The target is a DM2 domain-containing protein from Hyphomicrobiales.

Target sequence: MPTKTTDGKAGAKKAAAKPATKKAAGSKPNALQQPLQPSKELAAIVGSDPLPRGEVVSKMWDYIKKNNLQNPENKREIIADDKLKPIFGKPKVTMFEMNKHLAQHLK

Starting minibinder sequence: SPEEAEDRLAEGIELVHSQFYGIAQRLLSPRFYDAFVRESEEAVERAGISSLAEMRKVRRIFARVLRRVVARAAAQ

A model of the two together, with the target as the first chain:
């Protein structure tokens, strides 16, 4: 047995209770904190590291405001630039439609 | 300013709406997402949400819309 190897992760596992998730017992975990993997297209805006849905929405609004992508006649409507078009699949979406597209680009 | 307040309100409403997609993805196929979107927009407009203090009401609105859409999908 030498080494074993490599069963790799087993080295200290038994000794410590495993890295259990820290999720609170007693109350349901907050699904908003679950990190999700952005698609390649979404990563161009929010980065490629997994992150929670709430952070995706915040980063999207930061991008939208910085690039002046709100329709001035309806601030709840977003006009897609070249980075958003592949995510939305069309030139204009409402903020509620944007959430639909973001959900399909996070896993 | 009033425009900044409206922008923060829109962002807050959208953030709350986004929180329902974890549940919606488990309960609905994507072809029902348009109904959830449209009916959520209609319900928020009808309720006349005007301040971030109303986000608990907004959450209840979206939960009701989602339950209705899920029930409709299950009947089909």
């Amino acid at each position: 047995m030498p080494t074993k190897t490599t069963d790799g992760k087993a080295g200290a596992k038994k000794a410590a209770a495993k890295p259990a998730t820290k999720k609170a017992a007693g109350s349901k975990p907050n699904a908003l904190q679950q990190p999700l993997q952005p698609s390649k297209e979404l990563a161009a805006i929010v980065g490629s590291d997994p992150l929670p849905r709430g952070e995706v929405v915040s980063k999207m609004w930061d991008y939208i405001k910085k690039n002046n992508l709100q329709n001035p006649e309806n601030k709840r409507e977003i006009i897609a630039d070249d980075k958003l078009k592949p995510i939305f699949g069309k030139p204009k979406v409402t903020m509620f439609e944007m959430n639909k597209h973001l959900a399909q680009h996070l896993k | 300013s009033p425009e900044e307040a409206e922008d923060r309100l829109a962002e807050g409403i959208e953030l709350v709406h986004s929180q329902f997609y974890g549940i919606a993805q488990r309960l609905l196929s994507p072809r029902f997402y348009d109904a959830f979107v449209r009916e959520s927009e209609e319900a928020v407009e009808r309720a006349g949400i005007s301040s971030l203090a109303e986000m608990r009401k907004v959450r209840r609105i979206f939960a009701r819309v989602l339950r209705r859409v899920v029930a409709r999908a299950a009947a089909q």

None of these binders has been made or tested, so every structure and every effect on binding is a prediction.

We begin with three changes to the binder, S18N and Y21T on helix 1 and E41N on helix 2, and this design ranks far worse than the start. In the starting binder, Y21 lies against the target's N99, K100 and A103, E41 rests on its T94 and F96, and S18 only grazes the surface. The variant cannot be placed on the target with confidence. Shortening Y21 and E41 may remove useful packing, but we cannot single out any one change. The start remains the parent sequence, the best so far and the one we build on.

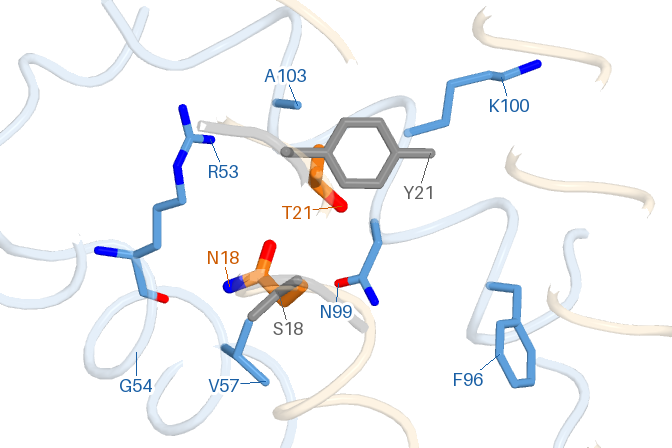
Y21T and S18N are laid onto the parent's pose near target R53, N99, K100 and A103, with old side chains gray, new ones orange and target residues blue. Here and below, any dashes link polar atoms that lie close in one sampled model; the description keeps to bonds found in a majority of the models.

Next comes H17Y on helix 1, which ranks much worse than the parent sequence. The histidine sits against target F96 and hydrogen-bonds to target N99. Tyrosine touches both but lacks that bond, and nearby binder E14 trades its hydrogen bond to target W61 and its backbone bond with N99 for a different bond to N99. The longer ring probably disturbs a closely fitted polar network.

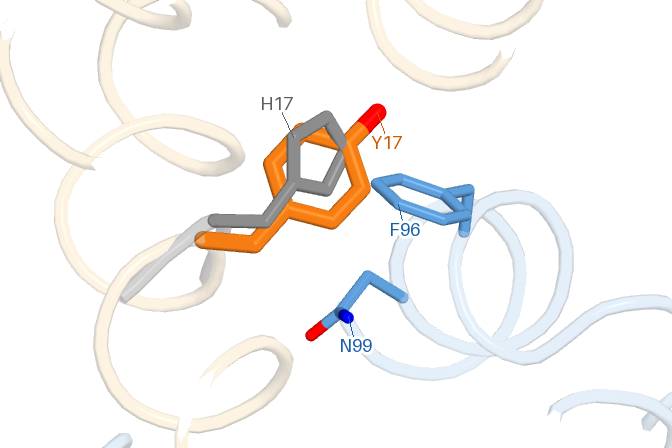
H17Y appears beside target F96 and N99, with the old binder laid onto the new pose.

At the same position, H17V also ranks far worse. There is no reliable model of this complex, but valine has neither a ring to lay against target F96 nor a side-chain nitrogen to bond with N99. Histidine seems useful because it offers both, and we keep it.

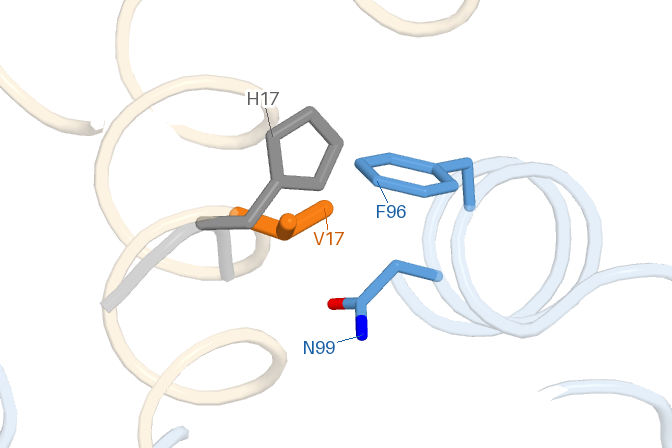
H17V is shown with target F96 and N99.

On helix 2, S40V gives a design that ranks far worse. The small serine lies against target F96, and with valine the binder has no dependable placement. A plausible reading is that a branched side chain crowds the target's ring, so serine stays.

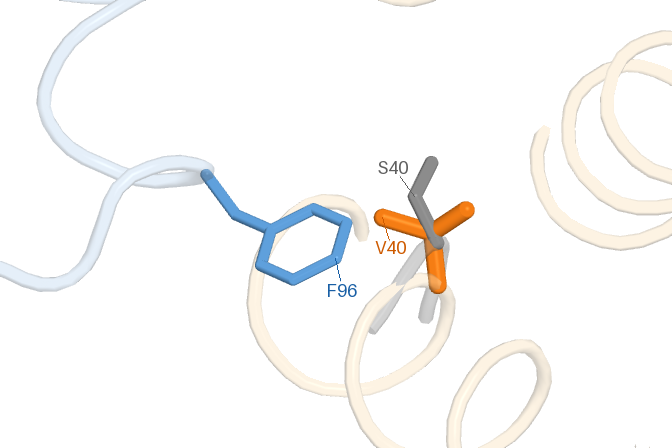
S40V is shown next to target F96.

Back on helix 1, Q19R ranks better. The glutamine rests on target L32, whereas the arginine only brushes it, so the local contact does not explain the gain. Elsewhere, binder I23 now meets L32, E6 meets target K75, and I49 makes a backbone hydrogen bond with target R76, while other contacts go, including the salt bridge from E6 to R76. Q19R joins the parent sequence.

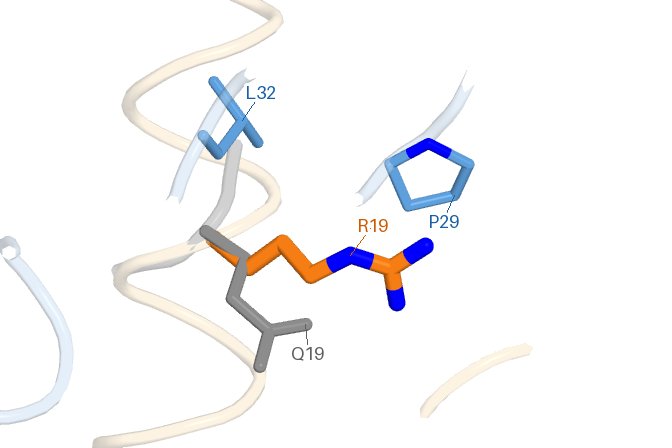
Q19R is shown near target P29 and L32.

With K57R, on helix 3, the ranking is essentially unchanged. Neither side chain keeps in contact with the target, and the positive charge is conserved. Binder I23 loses touch with target L32 at no evident cost. We stay with lysine.

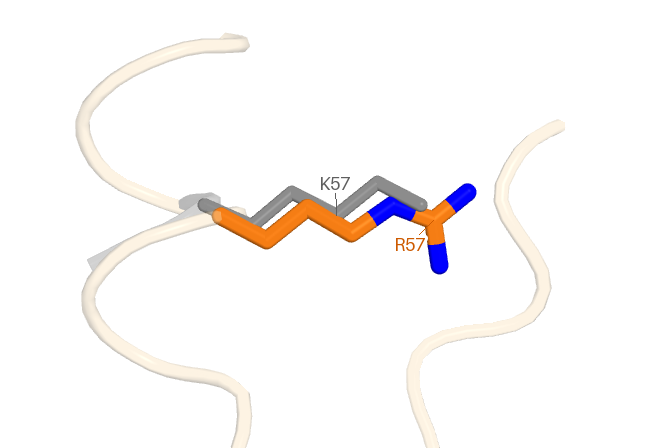
K57R is shown with no target residue close enough to draw.

Now take E41F on helix 2: it ranks far worse. In the parent sequence, the glutamate hydrogen-bonds to target T94 and lies along T94 and F96. Phenylalanine cannot make that bond and brings a bulky, rigid ring. It may simply not fit, though the modelled complex is too uncertain to tell us, and the change is dropped.

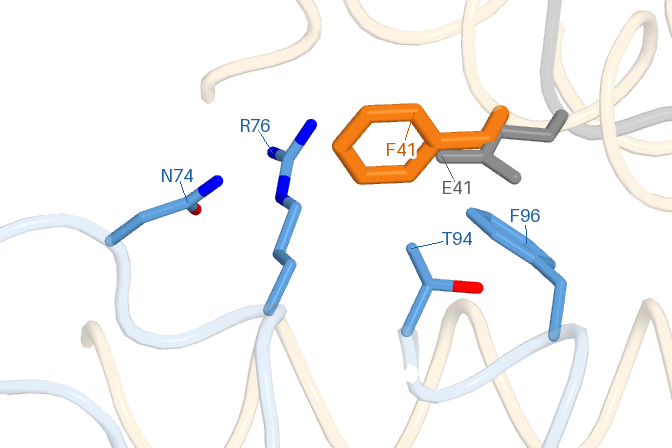
E41F is shown among target N74, R76, T94 and F96.

Combining E11G, Y21S and E41L also ranks far worse, and the parent sequence stands. Binder E11, on helix 1, normally leans on target W61 and forms a salt bridge with K65. Binder Y21 covers target K100 and A103, and E41 bonds to target T94. No trustworthy arrangement emerges for the variant. It alters all these sites at once, and glycine may loosen the helix too, so the blame cannot be divided.

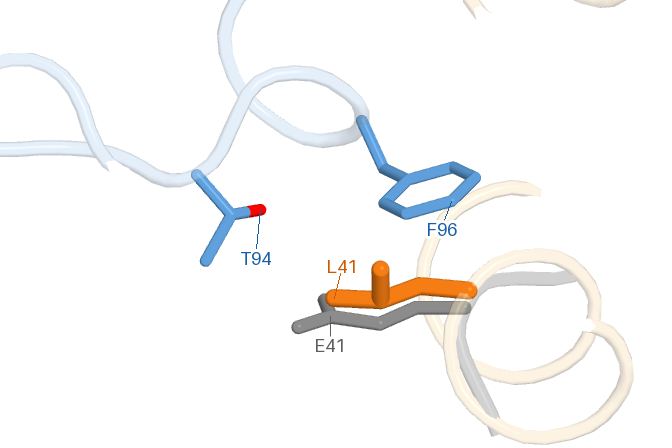
E41L is laid onto the parent's pose beside target T94 and F96.

The design with L9M, A10F and L15F, all on helix 1, ranks much worse. Position 9 loses its faint touch on target R76. Where A10 meets only target M95, F10 also reaches W61, K75 and R76, and position 15 moves from target V57 to G54. Meanwhile, binder I23 and I49 lose their contacts with target L32 and R76. Perhaps the rings shift how the binder sits; in any case, touching more residues at one site does not ensure a better design. We keep none of these changes.

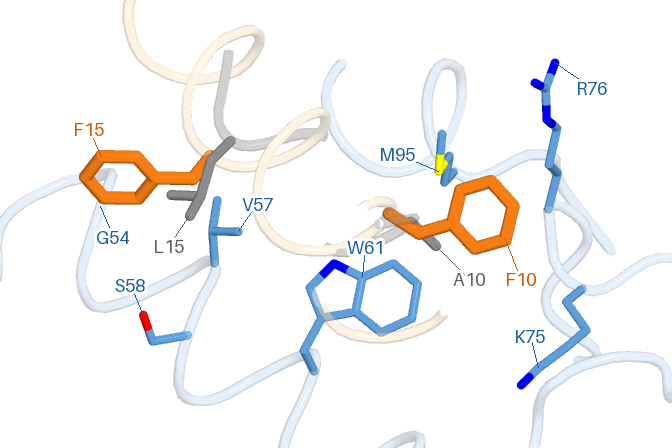
A10F and L15F are shown with target G54, V57, W61, K75, R76 and M95.

E14S, in the middle of helix 1, ranks far better. The glutamate lies among target W61, M95, M98 and N99, with a hydrogen bond to W61 and a backbone hydrogen bond with N99. Serine preserves these bonds, still touches W61 and M95, and adds a hydrogen bond to N99. Binder E6 also regains its salt bridge with target R76. Burying a charge is costly, so a small neutral hydroxyl probably satisfies the same polar partners more cheaply in this largely nonpolar spot. We carry E14S forward alongside Q19R.

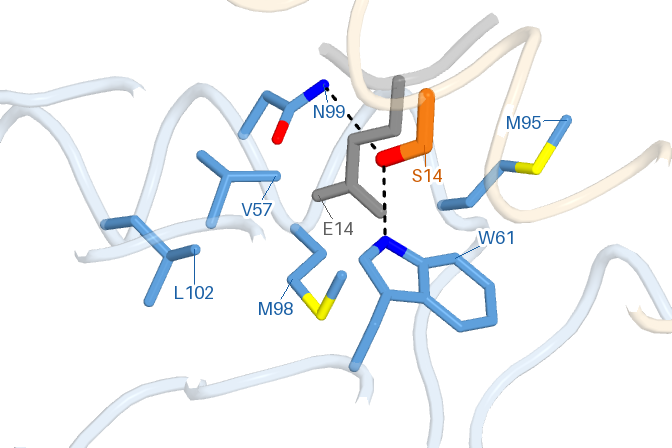
E14S is shown among target V57, W61, M95, M98, N99 and L102.

Against this new parent sequence, A10L ranks about the same. Here the alanine touches target W61, while leucine reaches K75, R76 and M95. Binder L15, Y21 and Q25 gain contacts, but E6 loses its hold on target K75 and R76, and S14 parts from target M95. The gains and losses seem to cancel, and the parent is unchanged.

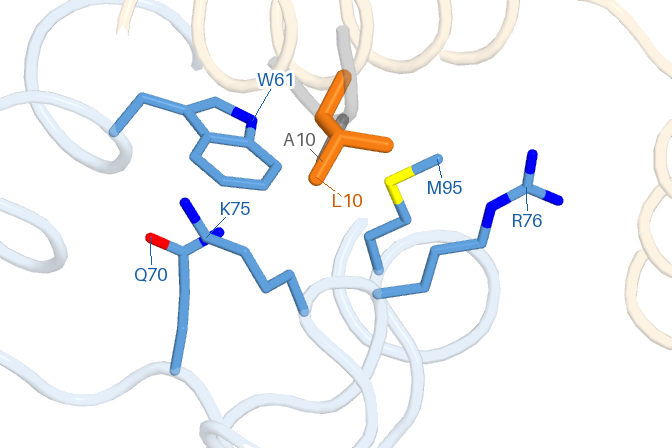
A10L is shown with target W61, Q70, K75, R76 and M95.

Together, H17F and G22M on helix 1 and V37T on helix 2 rank worse. M22 settles against target L32 and R53, which glycine hardly reaches, and T37 keeps target F96 but lets go of E97. F17 touches target F96 and N99 without histidine's hydrogen bond, and binder S14 loses its bonds with N99 as well. That echoes the earlier trouble at position 17, although this design does not isolate it. We set it aside.

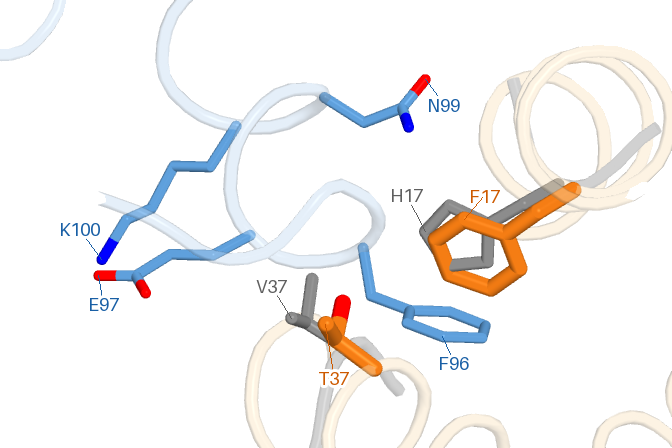
H17F and V37T are shown with target F96, E97, N99 and K100.

A10L now returns with E11R and Y21V, and the combination ranks better. Binder E11 pairs with target K65 but also sits near target D62, a like charge. R11 forms a salt bridge with D62, hydrogen-bonds to the backbone of target S58 and still lies on W61, while binder D7 takes over the pairing with K65. L10 again reaches target K75, R76 and M95, and V21 touches target N99 in place of tyrosine's K100 and A103. Since A10L alone makes little difference, the improved charge match is an attractive explanation, but we cannot separate it from Y21V or a joint effect. All three changes enter the parent sequence.

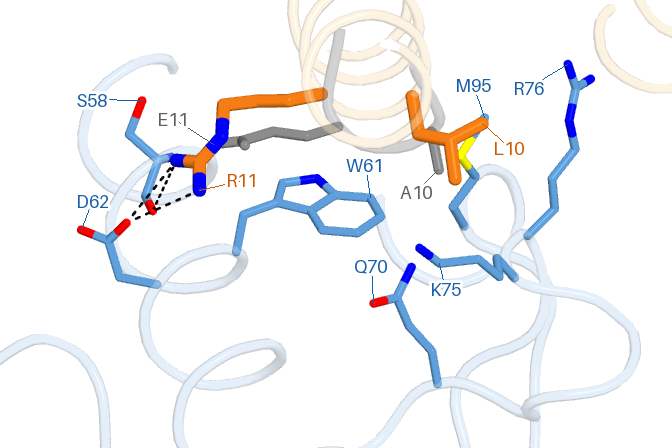
A10L and E11R are shown with target S58, W61, D62, K75, R76 and M95.

L15Y leaves the ranking about where it is. Leucine lies over target G54 and V57, and tyrosine retains only G54. The site apparently accepts a ring without rewarding it, so leucine remains.

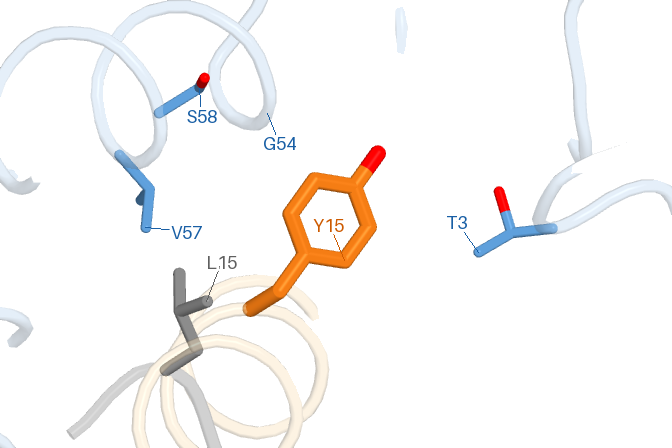
L15Y is shown near target G54, V57 and S58.

Three changes on helix 2, D34N, V37M and E41P, rank roughly level with the parent sequence. At position 34, a salt bridge with target K100 becomes a hydrogen bond, and M37 meets K100 as valine does. P41 keeps target F96 but gives up T94. This suggests that the bond to T94 is dispensable, at least here, and that E41F suffers more from its bulk than from losing that bond. The changes are not carried forward.

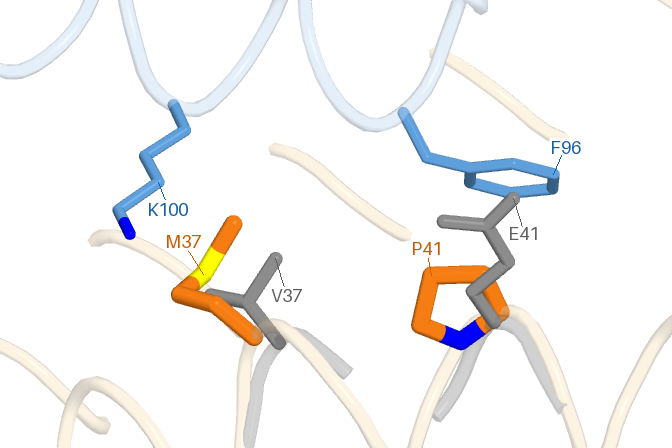
E41P and V37M appear with target F96 and K100, with the old binder laid onto the new pose.

The design carrying I13H and R26F on helix 1 and V37W on helix 2 ranks far worse. I13 lies against target M95 and F96, whereas histidine keeps only M95. Position 26 has no lasting target contact either way. W37 spreads from target K100 onto F96 and E97, and binder E45 stops resting on target R76. A polar group on a hydrophobic patch, or crowding around F96, could be responsible, but the changes are not separated.

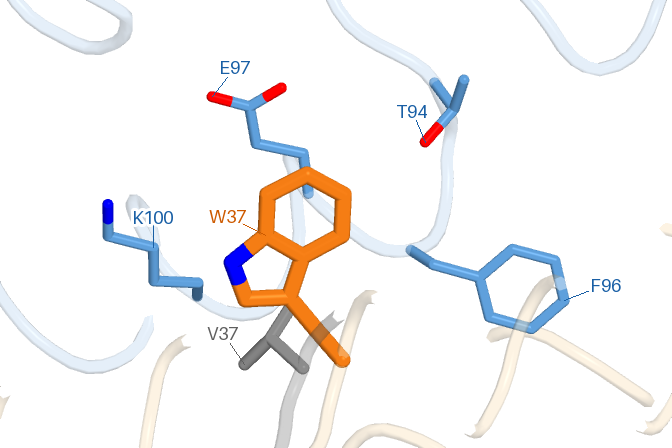
V37W is shown with target T94, F96, E97 and K100.

The best design overall therefore carries A10L, E11R, E14S, Q19R and Y21V. It ranks far better than the start, and its interface is predicted with confidence.

Final sequence: SPEEAEDRLLRGISLVHSRFVGIAQRLLSPRFYDAFVRESEEAVERAGISSLAEMRKVRRIFARVLRRVVARAAAQ

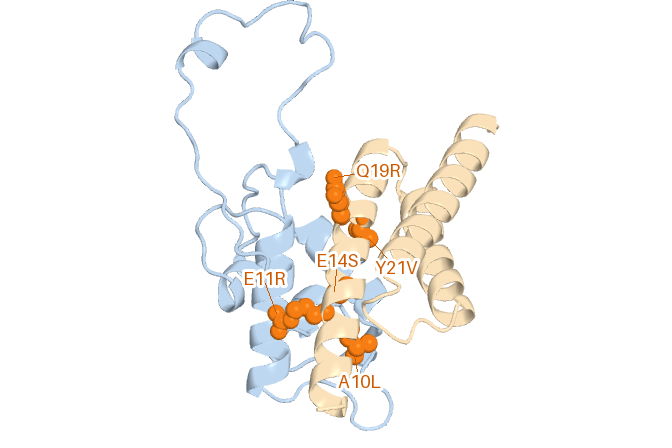
The whole final complex shows the target in pale blue and the binder in pale orange, with side chains that differ from the start as orange spheres.

So what does this target want? The predictions favor a binder whose first helix presents a small, neutral hydrogen-bonding residue at position 14, between target W61 and N99, and a histidine at 17, against target F96 and N99. Single changes support both choices, as they do arginine at 19, though its benefit is unexplained. The favored design also matches charges, with binder R11 facing target D62 and binder D7 facing target K65 and K75, although the evidence for R11 comes from a combination. Hydrophobic I13 covers target M95 and F96, while helix 2 lies along target F96 and K100.

There appears to be some latitude at binder positions 10, 15, 21 and 34, and at 37 and 41 with side chains of moderate size. The predictions argue against a buried charge at 14, against replacing H17 with a residue that loses the bond to target N99, and against extra bulk beside target F96, such as valine at binder position 40 or phenylalanine at 41.